# Minibinder mutations against the DOCK4 C2 domain

The target is the C2 DOCK-type domain of human Dedicator of cytokinesis protein 4.

Target sequence: RNDLYITIERGEFEKGGKSVARNVEVTMFIVDSSGQTLKDFISFGSGEPPASEYHSFVLYHNNSPRWSELLKLPIPVDKFRGAHIRFEFRHCSTKEKGEKKLFGFSFVPLMQEDGRTLPDGTHELIVHKCEENTNLQDTTRYLKLPFSKGIFLGNNNQAMKATKESFCITSFLC

Starting binder: GRAREDLTPEELRALVRLKEEVVDEVARNNPGLSEEELMLKGLRRLNRRARERYGEESEKYHYRMITPEFQEMAEEYVRKVLRQ

All structures and binding effects here are computed estimates that experiments would have to confirm.

## 1. Leu40 to Gln

Changing binder Leu40 to Gln puts the mutant behind in the prediction. On helix 2, leucine lies against target Phe57 and Arg66, whereas glutamine only hydrogen bonds to the Arg66 backbone. That bond seems a poor trade for hydrophobic packing, and the starting design remains the parent.

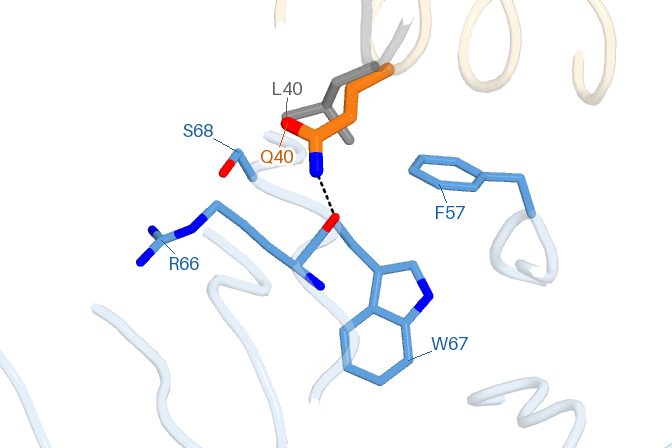
Binder Leu40 (old side chain, gray) to Gln (new, orange), with target Phe57, Arg66 and Trp67 in blue. Dashes in these pictures mark polar contacts in a single prediction; some don't hold up in repeat predictions, and the text doesn't count them.

## 2. Asn29 to Gln and Tyr63 to Gln

Together, Asn29 to Gln and Tyr63 to Gln come out far ahead in the prediction. Position 29, on helix 1, has no lasting target contact either way. On helix 3, Gln63 keeps tyrosine's packing and backbone hydrogen bond with target Gly98 but loses Lys100. These contacts don't explain the gain, and neither mutation can take sole credit. Both carry forward.

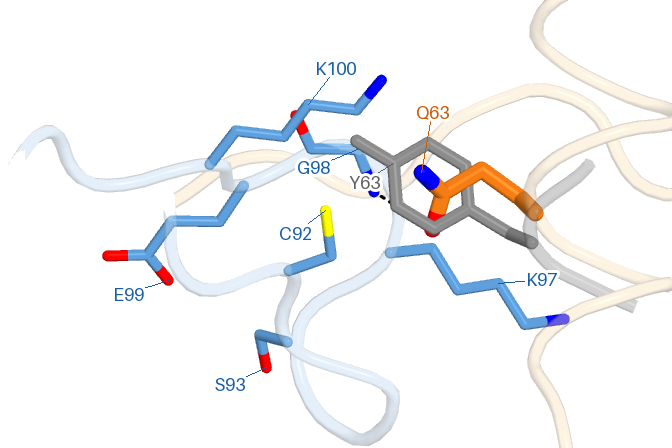
Binder Tyr63 to Gln, near target Cys92, Gly98 and Lys100.

## 3. Arg44 to Gly and Gln63 to Tyr

The prediction places Arg44 to Gly, combined with Gln63 back to Tyr, ahead of the parent. Arginine on helix 2 contacts target Phe57, Ser68 and Glu69 and hydrogen bonds to the Trp67 and Ser68 backbones; glycine only grazes this surface.

Its neighbours gain, however: binder Arg45 and Arg48 form salt bridges with target Glu48 and Glu69 respectively, and binder Asn47 bonds to the target's Ser56 backbone. Removing a long side chain may let the helix settle better. Meanwhile, Tyr63 reaches target Cys92 and Lys100 and bonds to the Glu99 backbone, so either mutation could contribute. This mutant becomes the parent.

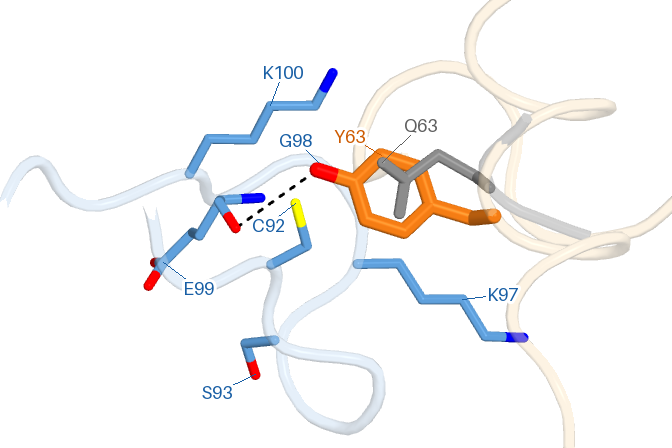
Binder Gln63 to Tyr, with target Cys92, Gly98, Glu99 and Lys100.

## 4. Leu43 to Glu and Ile66 to Gln

With Leu43 to Glu and Ile66 to Gln, the mutant falls far behind in the prediction. In the parent, Leu43 on helix 2 covers target Phe57, and Ile66 on helix 3 sits among target Asn23, Val58 and Thr94. The mutant cannot be placed reliably, so its contacts are unknown. Burying two polar groups is plausibly too costly.

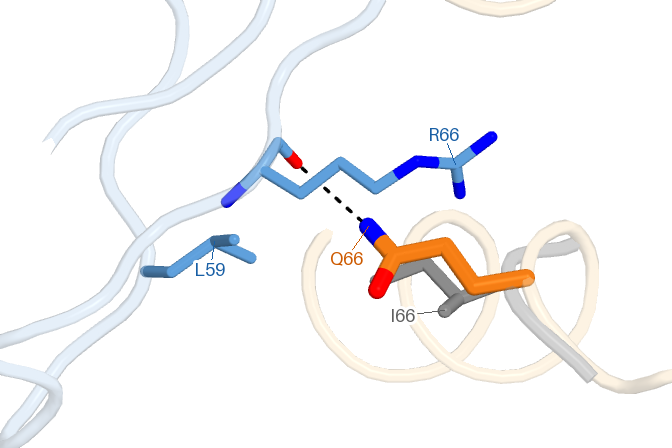
Binder Ile66 to Gln, with the parent overlaid on the new pose near target Leu59 and Arg66.

## 5. Gly1 to Ser

Gly1 to Ser edges slightly ahead in the prediction and is kept. The N-terminal glycine just brushes target Lys97, and serine has no persistent contact. That lysine now meets binder Tyr63 instead of Glu5, a shift that offers no clear explanation for the small gain.

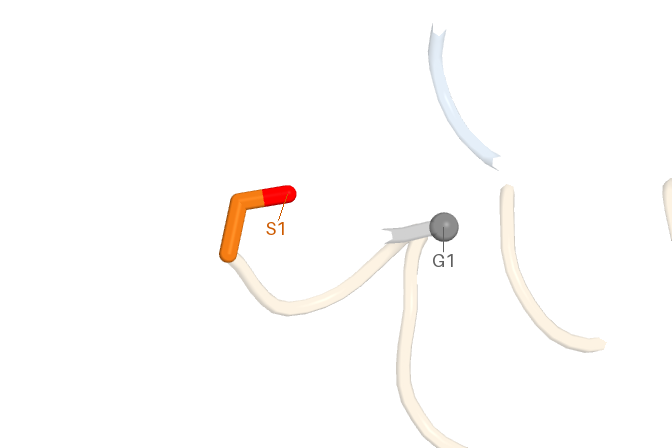
Binder Gly1 to Ser, with the parent overlaid on the new pose and no target residue close enough to draw.

## 6. Ala3 to Trp

Ala3 to Trp comes out about level with the parent in the prediction. In the binder's N-terminal loop, tryptophan rests on target Lys97 and Gly98, which alanine hardly reaches, and binder Arg4 gains a salt bridge to target Glu99. Extra contact between these loops apparently adds little, and alanine stays.

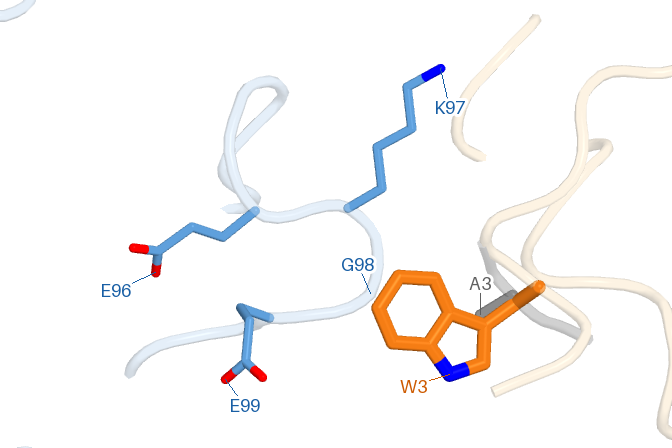
Binder Ala3 to Trp, beside target Glu96 through Glu99.

## 7. Arg4 to Phe and His62 to Leu

Pairing Arg4 to Phe with His62 to Leu leaves the prediction essentially unchanged. In the loop, phenylalanine leans on target Lys97 as arginine does. On helix 3, leucine gives up histidine's contact with target Val58, suggesting that this contact is dispensable. Neither mutation is kept.

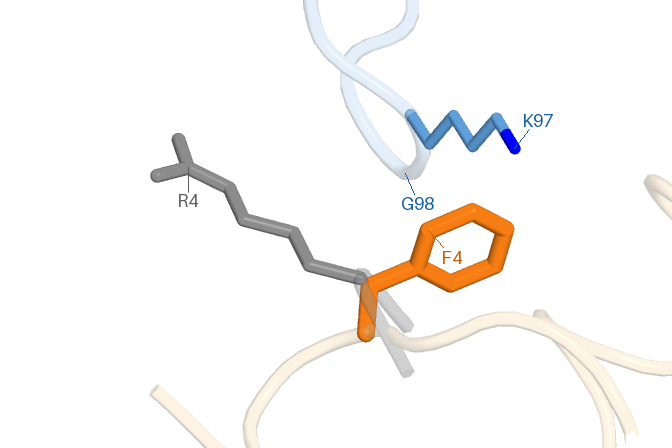
Binder Arg4 to Phe, next to target Lys97 and Gly98.

## 8. Leu40 to Arg and Ile66 to Met

Leu40 to Arg plus Ile66 to Met lands far behind in the prediction. Arg40 touches target Phe57, Leu59 and Trp67 and bonds to the Arg66 backbone, but binder Glu36 loses its salt bridge to that arginine. Met66 keeps target Asn23, Val58 and Thr94 while losing the parent's contact with Tyr60. Added positive charge near target Arg66 could be responsible, as could losing isoleucine's compact, branched shape.

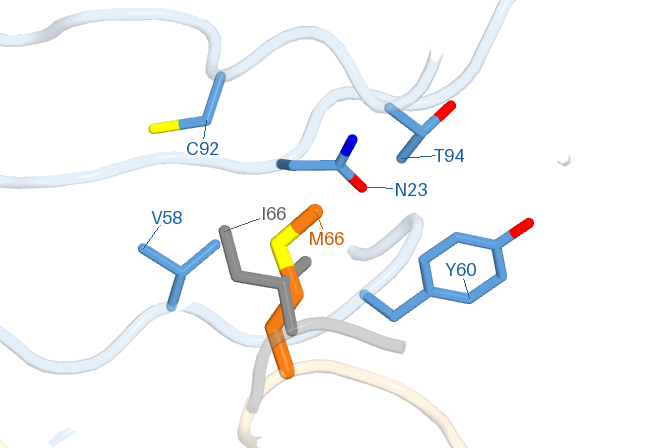
Binder Ile66 to Met, among target Asn23, Val58, Tyr60 and Thr94.

## 9. Gly44 to Lys

On its own, Gly44 to Lys comes out far behind in the prediction. Lysine presses against target Phe57 and Glu69, which glycine only skims, and bonds to the Ser68 backbone. Yet binder Glu36 and Leu40 both lose target Arg66, and binder Asp6 loses its salt bridge to target Lys97. A long, positive side chain here probably disturbs the surrounding fit, consistent with mutant 3.

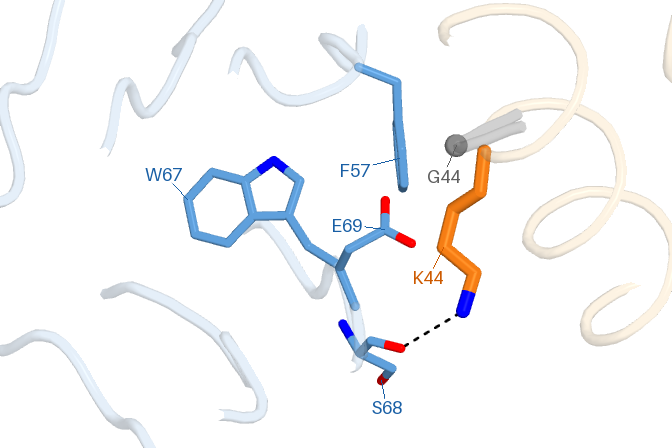
Binder Gly44 to Lys, facing target Phe57, Ser68 and Glu69.

## 10. Leu40 to Arg and Ile66 to Asn

The mutant carrying Leu40 to Arg and Ile66 to Asn trails far behind in the prediction. Arg40 retains leucine's partners and adds target Trp67 and a backbone hydrogen bond, but its charge sits close to that of target Arg66. Of isoleucine's four partners, Asn66 keeps only target Val58. Repulsion and lost packing may both contribute.

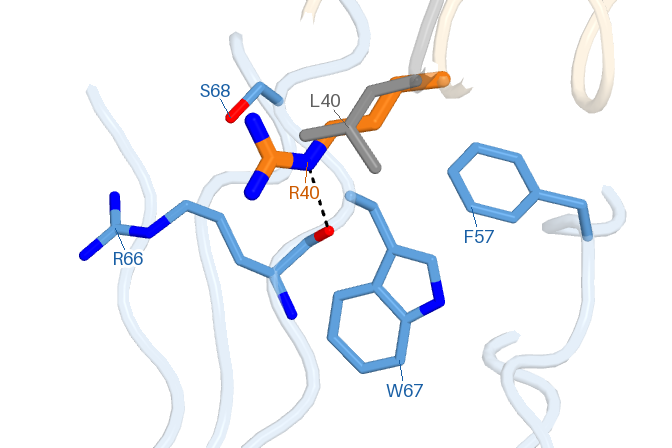
Binder Leu40 to Arg, with target Phe57, Arg66 and Trp67.

## 11. Leu43 to Met

The prediction barely moves for Leu43 to Met. Both side chains lie against target Phe57, so another hydrophobic residue of similar size seems acceptable beside this ring. The parent keeps leucine.

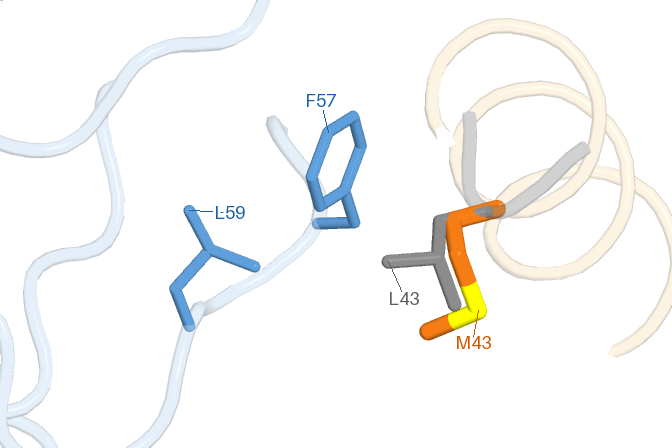
Binder Leu43 to Met, beside target Phe57 and Leu59.

## 12. Ile66 to Val and Gln71 to Tyr

Combining Ile66 to Val with Gln71 to Tyr sets the mutant behind in the prediction. Valine, one carbon smaller, loses target Tyr60 but keeps the other three partners. On helix 4, Gln71 hydrogen bonds to the backbones of target Val58 and Tyr60, whereas tyrosine simply rests on Leu59. Leaving those backbone groups without their amide partner is a plausible cost, though it cannot be separated from valine's effect.

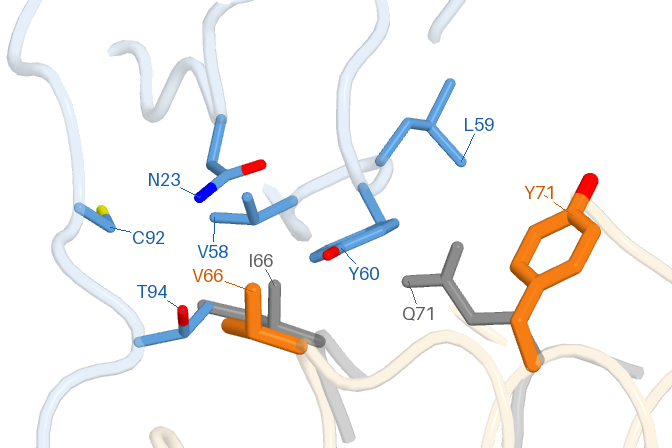
Binder Ile66 to Val and Gln71 to Tyr, around target Val58, Leu59 and Tyr60.

## 13. Asn47 to Gln and Ile66 to Asn

Asn47 to Gln alongside Ile66 to Asn finishes far behind in the prediction. From helix 2, Asn47 bonds to the backbones of target His55 and Ser56 and touches Phe57. Glutamine merely contacts His55, perhaps because its extra carbon misplaces the amide. Binder Asn66 again holds only target Val58, so the loss could arise at either site.

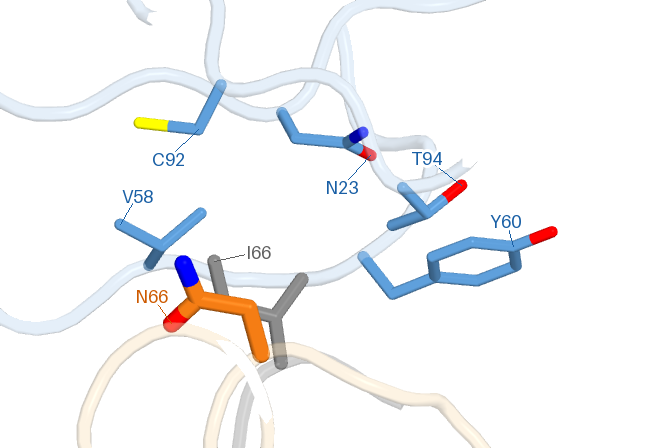
Binder Ile66 to Asn, with target Asn23, Val58, Tyr60 and Thr94.

## 14. Thr8 to Ser and His62 to Phe

Thr8 to Ser with His62 to Phe roughly ties the parent in the prediction. Loop position 8 has no stable target contact with either residue. Phe62 keeps target Val58 and adds Cys92 and Lys100, while binder Ile66 loses target Asn23 and Tyr60. The gains and losses may cancel, and the parent stands.

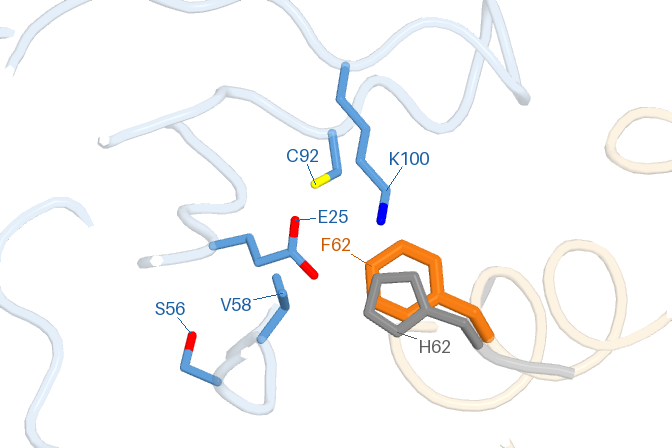
Binder His62 to Phe, near target Val58, Cys92 and Lys100.

## 15. Asp6 to Arg and Leu40 to Gln

Asp6 to Arg and Leu40 to Gln together slip slightly behind in the prediction. Arg6 forfeits the loop's salt bridge to target Lys97. Gln40 again trades packing against target Arg66 for a backbone bond, but here it keeps Phe57 and adds Trp67. That may soften the penalty relative to mutant 1, although the parents differ.

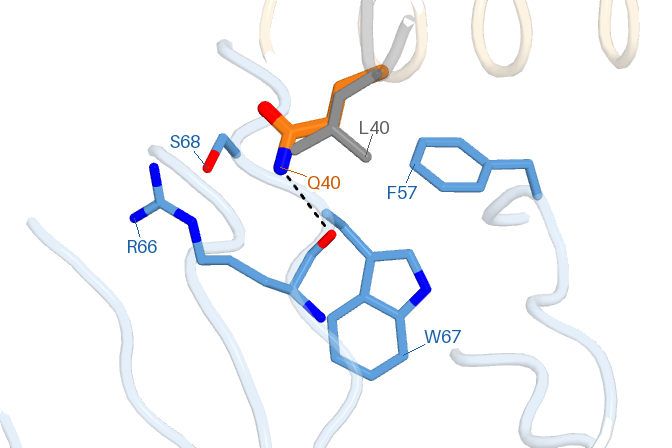
Binder Leu40 to Gln, alongside target Phe57, Arg66 and Trp67.

## 16. Leu43 to Gln

Leu43 to Gln comes out behind in the prediction. Glutamine still touches target Phe57, but binder Leu40 loses target Arg66. Since methionine is tolerated here, the likely problem is placing a polar amide against the aromatic ring.

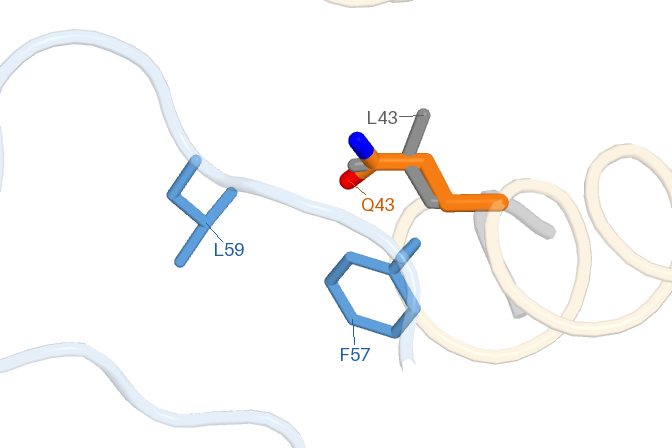
Binder Leu43 to Gln, next to target Phe57 and Leu59.

## What this target wants from a binder

The best design is mutant 5, which carries Gly1 to Ser, Asn29 to Gln and Arg44 to Gly. It comes out far ahead of the start in the prediction, with a confidently modelled interface.

Final binder: SRAREDLTPEELRALVRLKEEVVDEVARQNPGLSEEELMLKGLGRLNRRARERYGEESEKYHYRMITPEFQEMAEEYVRKVLRQ

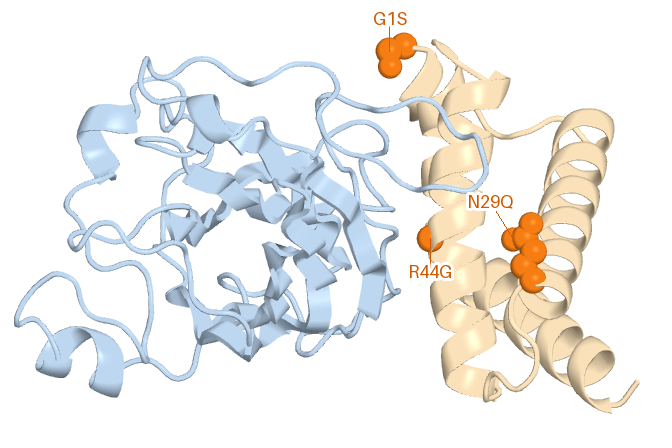
The final complex, with the target pale blue, the binder pale orange and side chains that differ from the start as orange spheres.

The predictions favor hydrophobic cover for target Phe57 and Val58: leucine at binder position 40, leucine or methionine at 43, and isoleucine at 66. Every mutant replacing Ile66 falls behind, though each carries a second mutation. Binder Asn47 and Gln71 add hydrogen bonds to the target backbone between His55 and Tyr60, and these amides look worth keeping, again on evidence from paired mutations.

At binder position 44, the predictions favor glycine, with nearby Glu36 and Arg48 meeting opposite charges on the target. Tyr63 contacts the target loop around Gly98, but its advantage over glutamine is unresolved. Binder position 62 and the N-terminal loop appear tolerant.

The changes to avoid, as predicted, are polar or charged residues at binder positions 40, 43 and 66, and a long, positive side chain at 44, even when it adds contacts of its own.